Redesigning a nanobody against the talin N-terminal F0 domain

The target is a talin N-terminal F0 domain-containing protein from Bilateria, and the sequence shown may be only one domain of it. The binder is a nanobody, numbered sequentially along the chain shown.

Target sequence: MVAITLDIVYQGKGVRKTMKFEPSNLVQDVIRIAKDKVGASGAAHDYGLIRLDEDPSKSYWLEGSKPLDYYLLRNNVNLHFYGFWVG

Starting nanobody sequence: QVQLQESGGGLVQAGGSLRLSCAASGYTYLINKVGWYRQAPGKEREFVAAIARNGSTKYADSVKGRFTISRDNAKNTVYLQMNSLKPEDTAVYYCAADVVGDDIRTYWGQGTQVTVSS

Predicted structure:
Amino acid sequence: MVAITLDIVYQGKGVRKTMKFEPSNLVQDVIRIAKDKVGASGAAHDYGLIRLDEDPSKSYWLEGSKPLDYYLLRNNVNLHFYGFWVG
Amino acid sequence: QVQLQESGGGLVQAGGSLRLSCAASGYTYLINKVGWYRQAPGKEREFVAAIARNGSTKYADSVKGRFTISRDNAKNTVYLQMNSLKPEDTAVYYCAADVVGDDIRTYWGQGTQVTVSS
């Protein structure tokens, strides 16, 4: 099994963390771990991850019930961490 | 990149009900949440209710138990069901969408008037 290295960007707070995950990790667990590492408060389900693209038609939210390898992510891609109720 | 159209406002007697609609078009899949706000004459615009992408909702204390926000994803439309209306609910109601990108941008509708007579 090969770990995936991802750059987690916390929107609006200027925080960026490089983290390693297993391809089989569920996105909801990635969100929970990322929330703690970037120092976000509140419940993990109030946060989401989005893969942003310069072309908005290619951007997508990552679904919590999917494993990371569903999205065929390359190492060191940016995932943007958003709070639904915090700016 | 997102356009919002409110509808469903009007005149209603106290105790009555209305359902407001907010139809979204454009890059709607980038919407983070949709909210309803209201502004009465001489007052600041205030939060009423919102529904986030994950389906969670929040309400202002003044409307809890009377108003319900909901979403129909097939129609890209958010609804505000307003029950047990009071004269103090009289206001222009606006929907607003927070849209993700490099920065979050907020898009606003034009507003719809709700008037509750005693």

None of the nanobodies described here was made or tested; the structures and the effects on binding are all computed predictions.

The first variant carries K33H + K58V + I104N. In the parent, the side chain of Lys33 (CDR1) hydrogen-bonds to the backbone of target Phe84 and packs against Trp85, Lys58 (CDR2) also lies on Trp85, and Ile104 (CDR3) packs against Gln11 and Tyr82. The variant is predicted to destabilize the complex strongly, and the parent stays. The model doesn't settle on a reliable placement, so the new contacts can't be read. One plausible contributor is the polar asparagine replacing a hydrophobic side chain beside Tyr82.

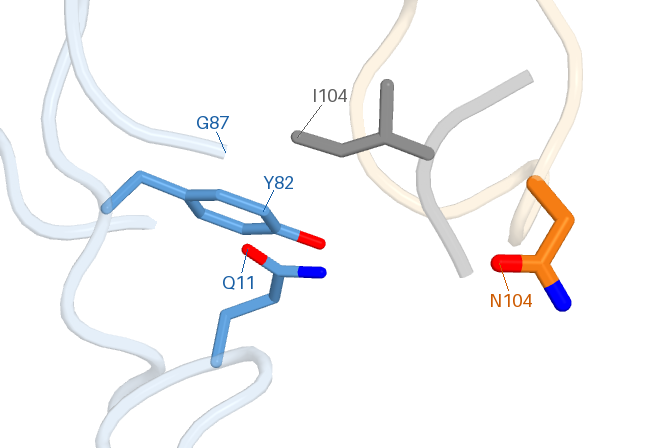
Close-up of I104N, laid onto the parent's pose, near target residues Gln11, Tyr82 and Gly87; the old side chain is gray, the new one orange and the target blue. Only one of the repeated predictions is pictured each time, with dashes for its possible hydrogen bonds; the text follows the consensus of the predictions, so the two can differ.

Next comes L30A + T57L. Leu30 (CDR1) makes only light contact with target Ile50, Pro56, Ser59 and Trp61, and Thr57 (CDR2) grazes Trp85. This variant underperforms the parent in silico and is set aside. Ala30 keeps a light touch on Ile50 and Trp61 only, while Leu57 still just grazes Trp85. Tyr27 now reaches Ser57 and the Asn32 side chain hydrogen-bonds to the Phe84 backbone, but these gains don't appear to compensate. The smaller alanine probably offers too little hydrophobic surface.

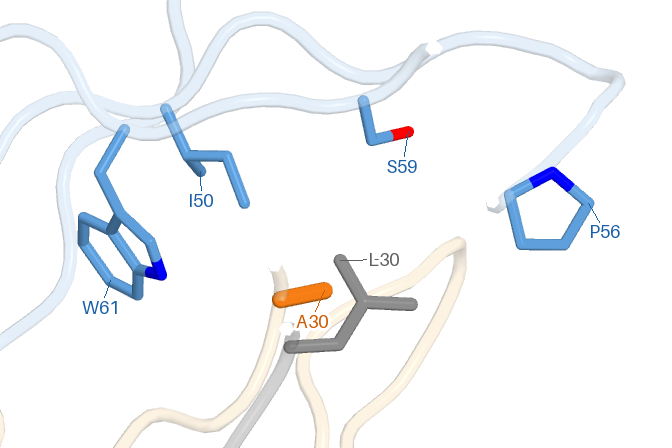
Close-up of L30A with target residues Ile50, Pro56, Ser59 and Trp61.

Y29S + R53Q changes one residue in CDR1 and one in CDR2. The Tyr29 side chain hydrogen-bonds to the backbone of Pro56 and Ser57 and packs on Pro56, while its own backbone hydrogen-bonds to Trp61. Arg53 packs against Trp61 and Phe84. The pair is computed to be favorable, and the variant becomes the new parent. Ser29 keeps the bond to the Pro56 backbone and the backbone bond to Trp61, and Gln53 covers the same two aromatics. Leu30 now packs on Pro56, and the Ile31 backbone bonds to Trp61. Perhaps the smaller serine leaves room for Leu30, though the contacts can't divide the benefit between the two mutations.

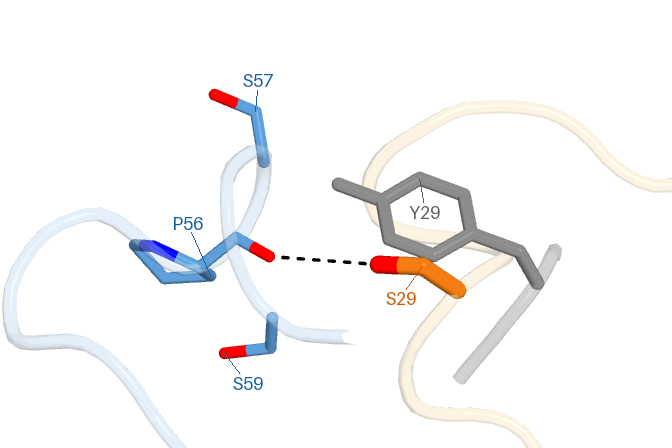
Close-up of Y29S with target residues Pro56, Ser57 and Ser59.

On this parent, Q53R + V100F + I104G is tried. Gln53 packs on Trp61 and Phe84, Val100 (CDR3) on Ile50, Trp61 and Tyr82, and Ile104 on Tyr82. The result is computed to be highly unfavorable, so the parent is kept. Arg53 holds its old contacts and Phe100 adds Leu52 and His80, but Gly104 has no side chain with which to hold Tyr82. Asn32 gains a hydrogen bond and packing on Tyr82, whereas the Gly101 backbone loses its hydrogen bond there. The bulkier Phe100 may gain its extra contact at the expense of its neighbor.

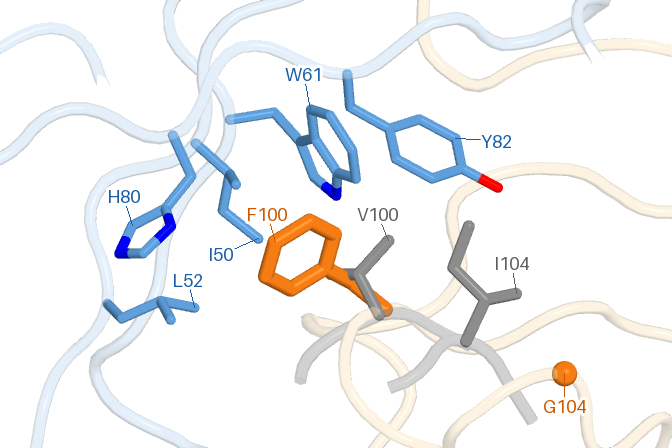
Close-up of V100F + I104G with target residues Ile50, Leu52, Trp61, His80 and Tyr82.

N54G + V100F pairs a CDR2 mutation with one in CDR3. The Asn54 side chain hydrogen-bonds to the His45 backbone and packs on Phe84; Val100 sits against Ile50, Trp61 and Tyr82. In silico this variant falls far below the parent, which remains in place. Gly54 only brushes Phe84, although Ser56 picks up a bond to the His45 backbone. Phe100 spreads onto Gln11 and Leu52, Asn32 turns to Tyr82, and the Gly101 backbone bond is lost. Glycine has no side chain to replace asparagine's hydrogen bond, which likely accounts for part of the loss.

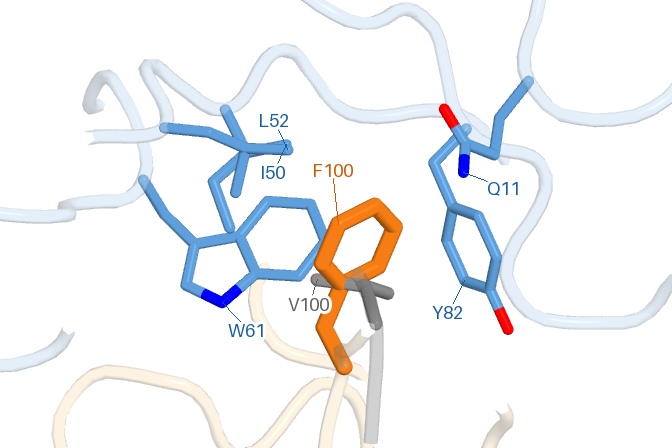
Close-up of V100F with target residues Gln11, Ile50, Leu52, Trp61 and Tyr82.

Three CDR1 mutations come together in Y27F + S29Y + L30S. Tyr27 and Leu30 both pack on Pro56, while Ser29 bonds to the Pro56 backbone through its side chain and to Trp61 through its backbone. The variant is predicted to destabilize the complex, and the parent carries on. Phe27 still packs on Pro56, but Tyr29 now rests on Ser57 without either hydrogen bond, and Ser30 has only faint contact with Ile50 and Trp61. Small, polar Ser30 probably can't replace leucine's hydrophobic packing.

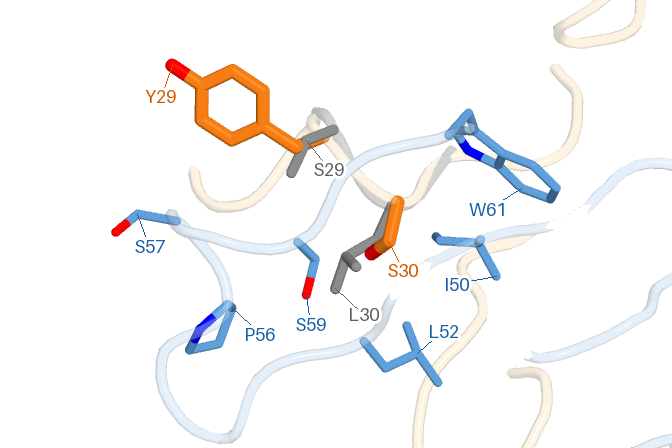
Close-up of S29Y + L30S with target residues Ile50, Leu52, Pro56, Ser57, Ser59 and Trp61.

Y27V + I31Y also stays within CDR1. Tyr27 packs on Pro56, and Ile31 contributes a hydrogen bond from its backbone to Trp61. The variant underperforms in silico, leaving the parent unchanged. Both mutated positions keep those contacts, but Asn32 loses its packing on Trp61 and Val100 its packing on Ile50. The change in side-chain size at one or both positions may disturb these neighbors.

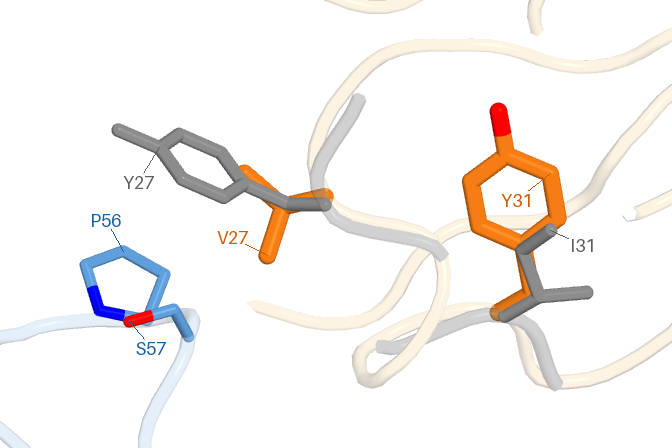
Close-up of Y27V + I31Y with target residues Pro56 and Ser57.

With I31A + N54G + V100K, all three CDRs change. At stake are the Ile31 backbone bond to Trp61, the Asn54 bond to the His45 backbone and its packing on Phe84, and Val100's packing on Ile50, Trp61 and Tyr82. The variant is computed to be far less favorable than the parent, which is retained. Its predicted pose is too uncertain to give new contacts. A charged lysine is a poor replacement for valine among those largely hydrophobic residues, which may be one cause.

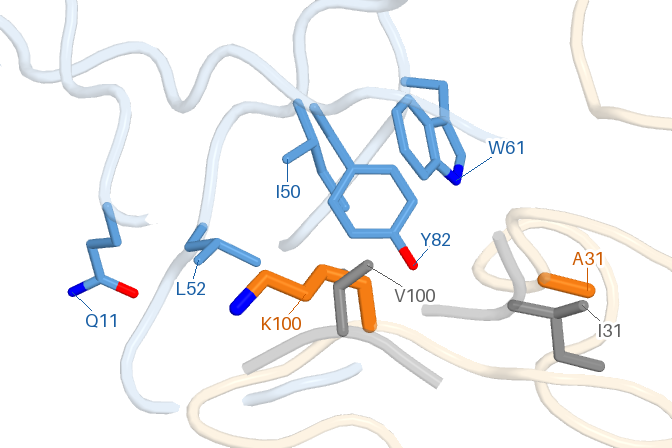
Close-up of I31A + V100K with target residues Gln11, Ile50, Leu52, Trp61 and Tyr82.

V34I + Q53R combines a CDR1 residue that has no steady contact with the target and the CDR2 glutamine that packs on Trp61 and Phe84. It is predicted to destabilize the complex, so the parent holds. Ile34 still makes no steady contact, and Arg53 covers the same aromatics. Elsewhere, the Ser29 bond to Pro56, the Ile31 backbone bond to Trp61 and Val100's packing on Ile50 all disappear. The contacts don't show which mutation causes these losses.

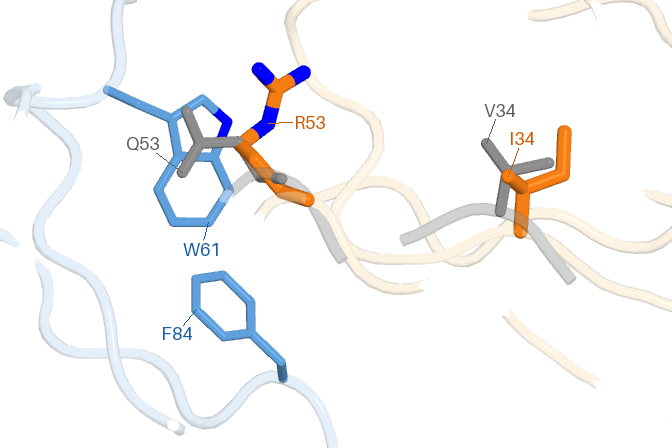
Close-up of V34I + Q53R with target residues Trp61 and Phe84.

A50L + V100E + D102S alters CDR2 and CDR3. Ala50 packs on Trp85, Val100 on Ile50, Trp61 and Tyr82, and Asp102 lightly touches Gln11. This variant lands well below the parent in silico and goes no further. The model gives no dependable pose. Placing glutamate's negative charge in valine's hydrophobic surroundings is a likely problem, though the other two mutations can't be excluded.

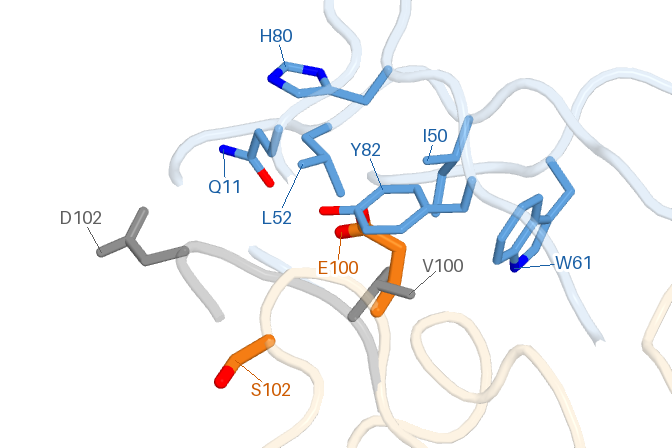
Close-up of V100E + D102S, laid onto the parent's pose, with target residues Gln11, Ile50, Leu52, Trp61, His80 and Tyr82.

In I31S + K33V + A52F, the parent residues are Ile31, with its backbone bond to Trp61; Lys33, whose side chain bonds to the Phe84 backbone and packs on Trp85; and Ala52 (CDR2), which packs on Phe84 and Trp85. The combination is predicted to be strongly destabilizing, and the parent survives. Here too the placement can't be trusted. Valine can't form lysine's side-chain hydrogen bond, which may contribute.

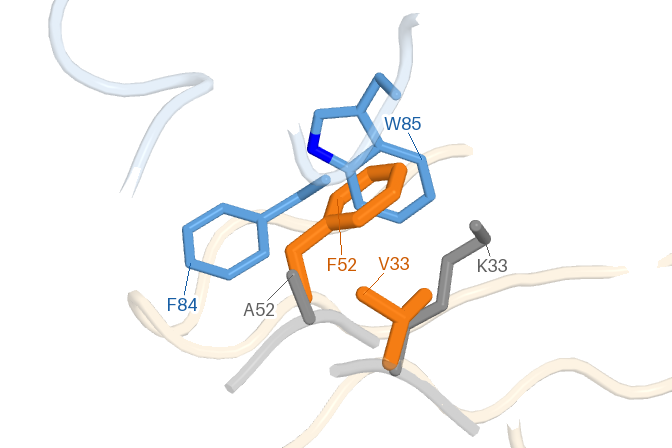
Close-up of K33V + A52F, laid onto the parent's pose, with target residues Phe84 and Trp85.

Y27F + I31T + T57S makes three modest changes. Tyr27 packs on Pro56, the Ile31 backbone bonds to Trp61, and Thr57 grazes Trp85. The variant is nonetheless computed to be much less favorable, and the parent is unchanged. Thr31 keeps the backbone bond and Ser57 the light touch, but Phe27 loses steady contact. Leu30 shifts from Pro56 to Ser59, and Ser29 loses its bond to the Pro56 backbone, while Asn32 gains one to the Phe84 backbone. Weaker hold on Pro56 fits the direction of the result, but doesn't clearly explain its size.

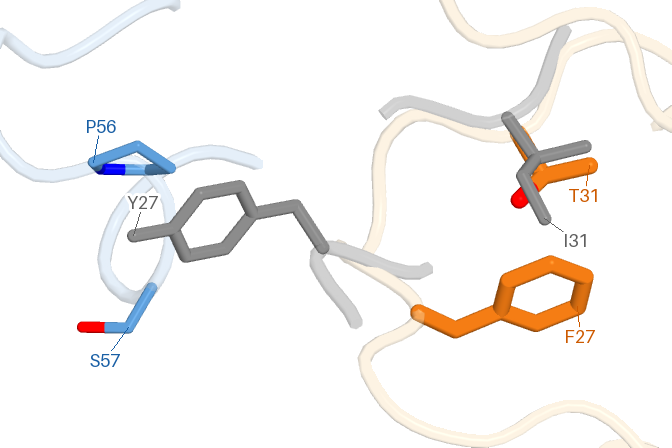
Close-up of Y27F + I31T with target residues Pro56 and Ser57.

Q53R + S56I + V100F again spans CDR2 and CDR3. Gln53 packs on Trp61 and Phe84, Ser56 hydrogen-bonds with Trp85, and Val100 packs on Ile50, Trp61 and Tyr82. The variant underperforms the parent by a wide margin in silico and is dropped. Its interface isn't predicted reliably. Isoleucine can't make serine's side-chain hydrogen bond, but no single mutation can be held responsible.

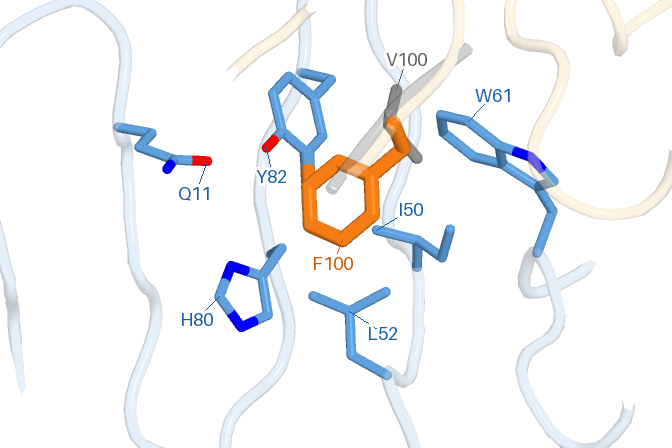
Close-up of V100F with target residues Gln11, Ile50, Leu52, Trp61, His80 and Tyr82.

Q53R + T106S joins the Trp61- and Phe84-packing glutamine to a CDR3 threonine without steady target contact. The variant is computed to be unfavorable, and the parent remains. Arg53 packs as glutamine did, and Ser106 stays clear of the target, yet the Ser29 bond to Pro56 and the Ile31 backbone bond to Trp61 are lost. Direct contacts at the mutated positions don't explain the decline.

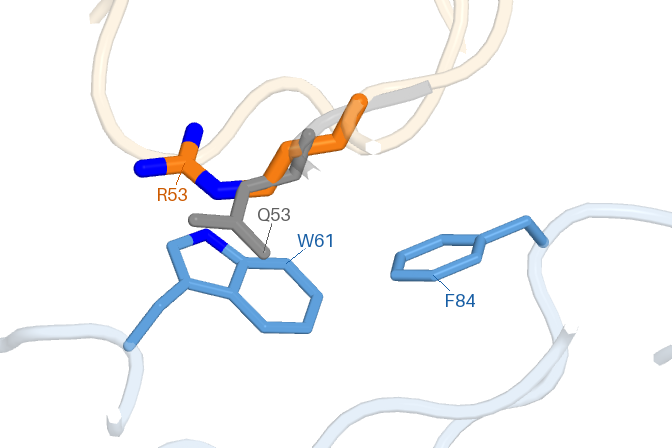
Close-up of Q53R with target residues Trp61 and Phe84.

S56F + K58L + D103N follows. Ser56 hydrogen-bonds with Trp85, Lys58 packs on the same tryptophan, and Asp103 (CDR3) has no steady contact. The variant outperforms the parent in silico and takes its place. Phe56 gives up the bond to Trp85 but packs on His45, Leu58 stays on Trp85, and Asn103 remains out of contact. Aromatic and hydrophobic side chains plausibly suit these two ring-bearing residues, though the three mutations aren't separated.

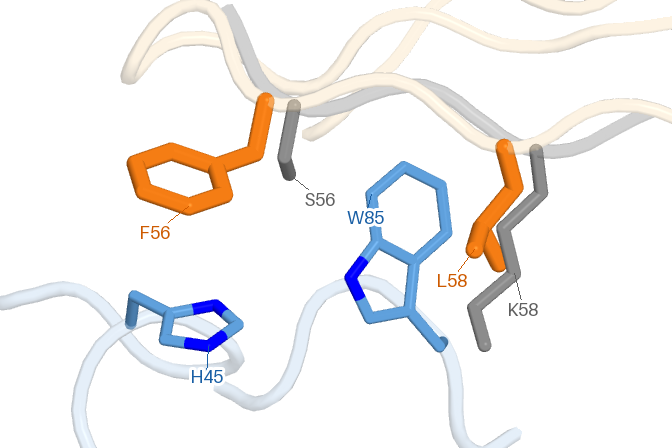
Close-up of S56F + K58L with target residues His45 and Trp85.

From the new parent, N32T + Q53M is made. Asn32 packs on Trp61 and Phe84 and its side chain bonds to the Gly83 backbone; Gln53 packs on the same two aromatics. The variant is predicted to destabilize the complex greatly, and the parent stands. Thr32 and Met53 retain the packing, but the bond to Gly83 is gone, and Val100 exchanges Ile50 for Leu52. The missing hydrogen bond is a reasonable partial explanation.

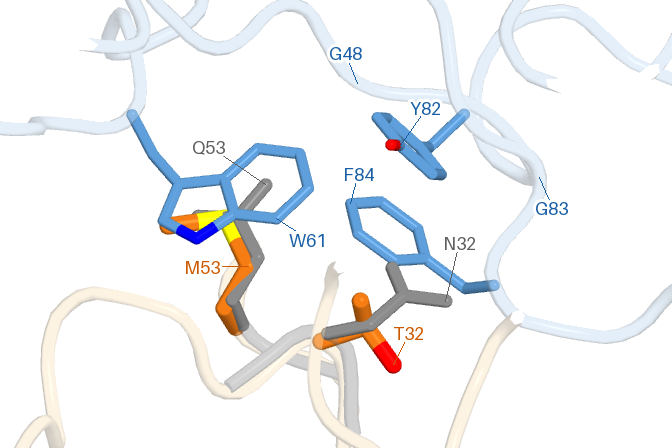
Close-up of N32T + Q53M with target residues Gly48, Trp61, Tyr82, Gly83 and Phe84.

V100D + G101R changes neighboring CDR3 residues. Val100 packs on Ile50, Trp61 and Tyr82, while the Gly101 backbone bonds to Tyr82. The pair is computed to be severely unfavorable, and the parent is kept. No trustworthy pose emerges. Introducing two charged side chains, one of them in valine's hydrophobic setting, probably works against the interface.

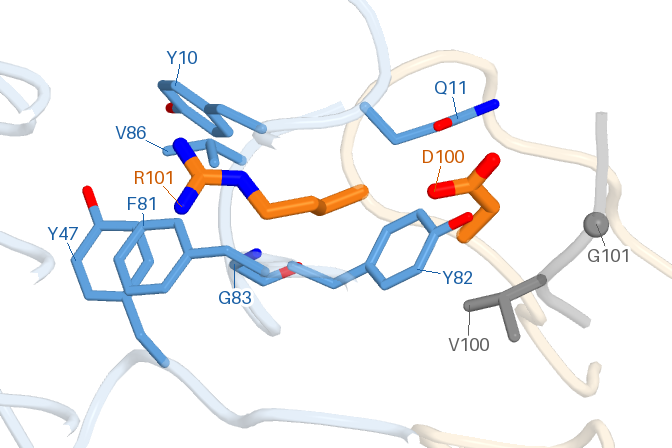
Close-up of V100D + G101R, laid onto the parent's pose, with target residues Tyr10, Gln11, Tyr47, Phe81, Tyr82, Gly83 and Val86.

The best design overall is therefore the parent carrying Y29S + R53Q + S56F + K58L + D103N. It is predicted to be far better than the starting nanobody, with a confidently modelled interface.

Final nanobody sequence: QVQLQESGGGLVQAGGSLRLSCAASGYTSLINKVGWYRQAPGKEREFVAAIAQNGFTLYADSVKGRFTISRDNAKNTVYLQMNSLKPEDTAVYYCAADVVGDNIRTYWGQGTQVTVSS

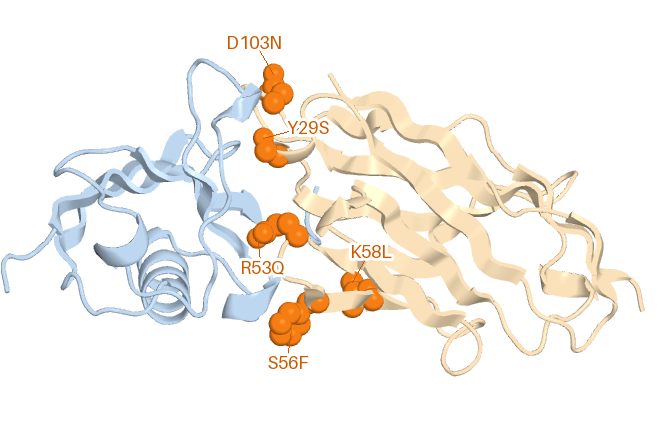
The whole final complex, with the target pale blue, the nanobody pale orange and the side chains that differ from the start shown as orange spheres.

For this target, the predictions favor a binder that covers Trp61, Phe84 and Trp85 while hydrogen-bonding to nearby backbone. In CDR1, they favor tyrosine at 27 and leucine at 30 against Pro56, serine at 29, isoleucine at 31, and the side-chain hydrogen bonds of Asn32 and Lys33. In CDR2, small alanines at 50 and 52, glutamine at 53 and asparagine at 54 do best, with phenylalanine at 56 facing His45 and leucine at 58 on Trp85. In CDR3, the favored pattern is a compact hydrophobic valine at 100, glycine at 101 and isoleucine at 104. The predictions advise against charge or extra bulk at 100, polar or missing side chains at 104, and a return to arginine at 53. Since every variant combines mutations, these are preferences for whole patterns, not proven effects of single residues.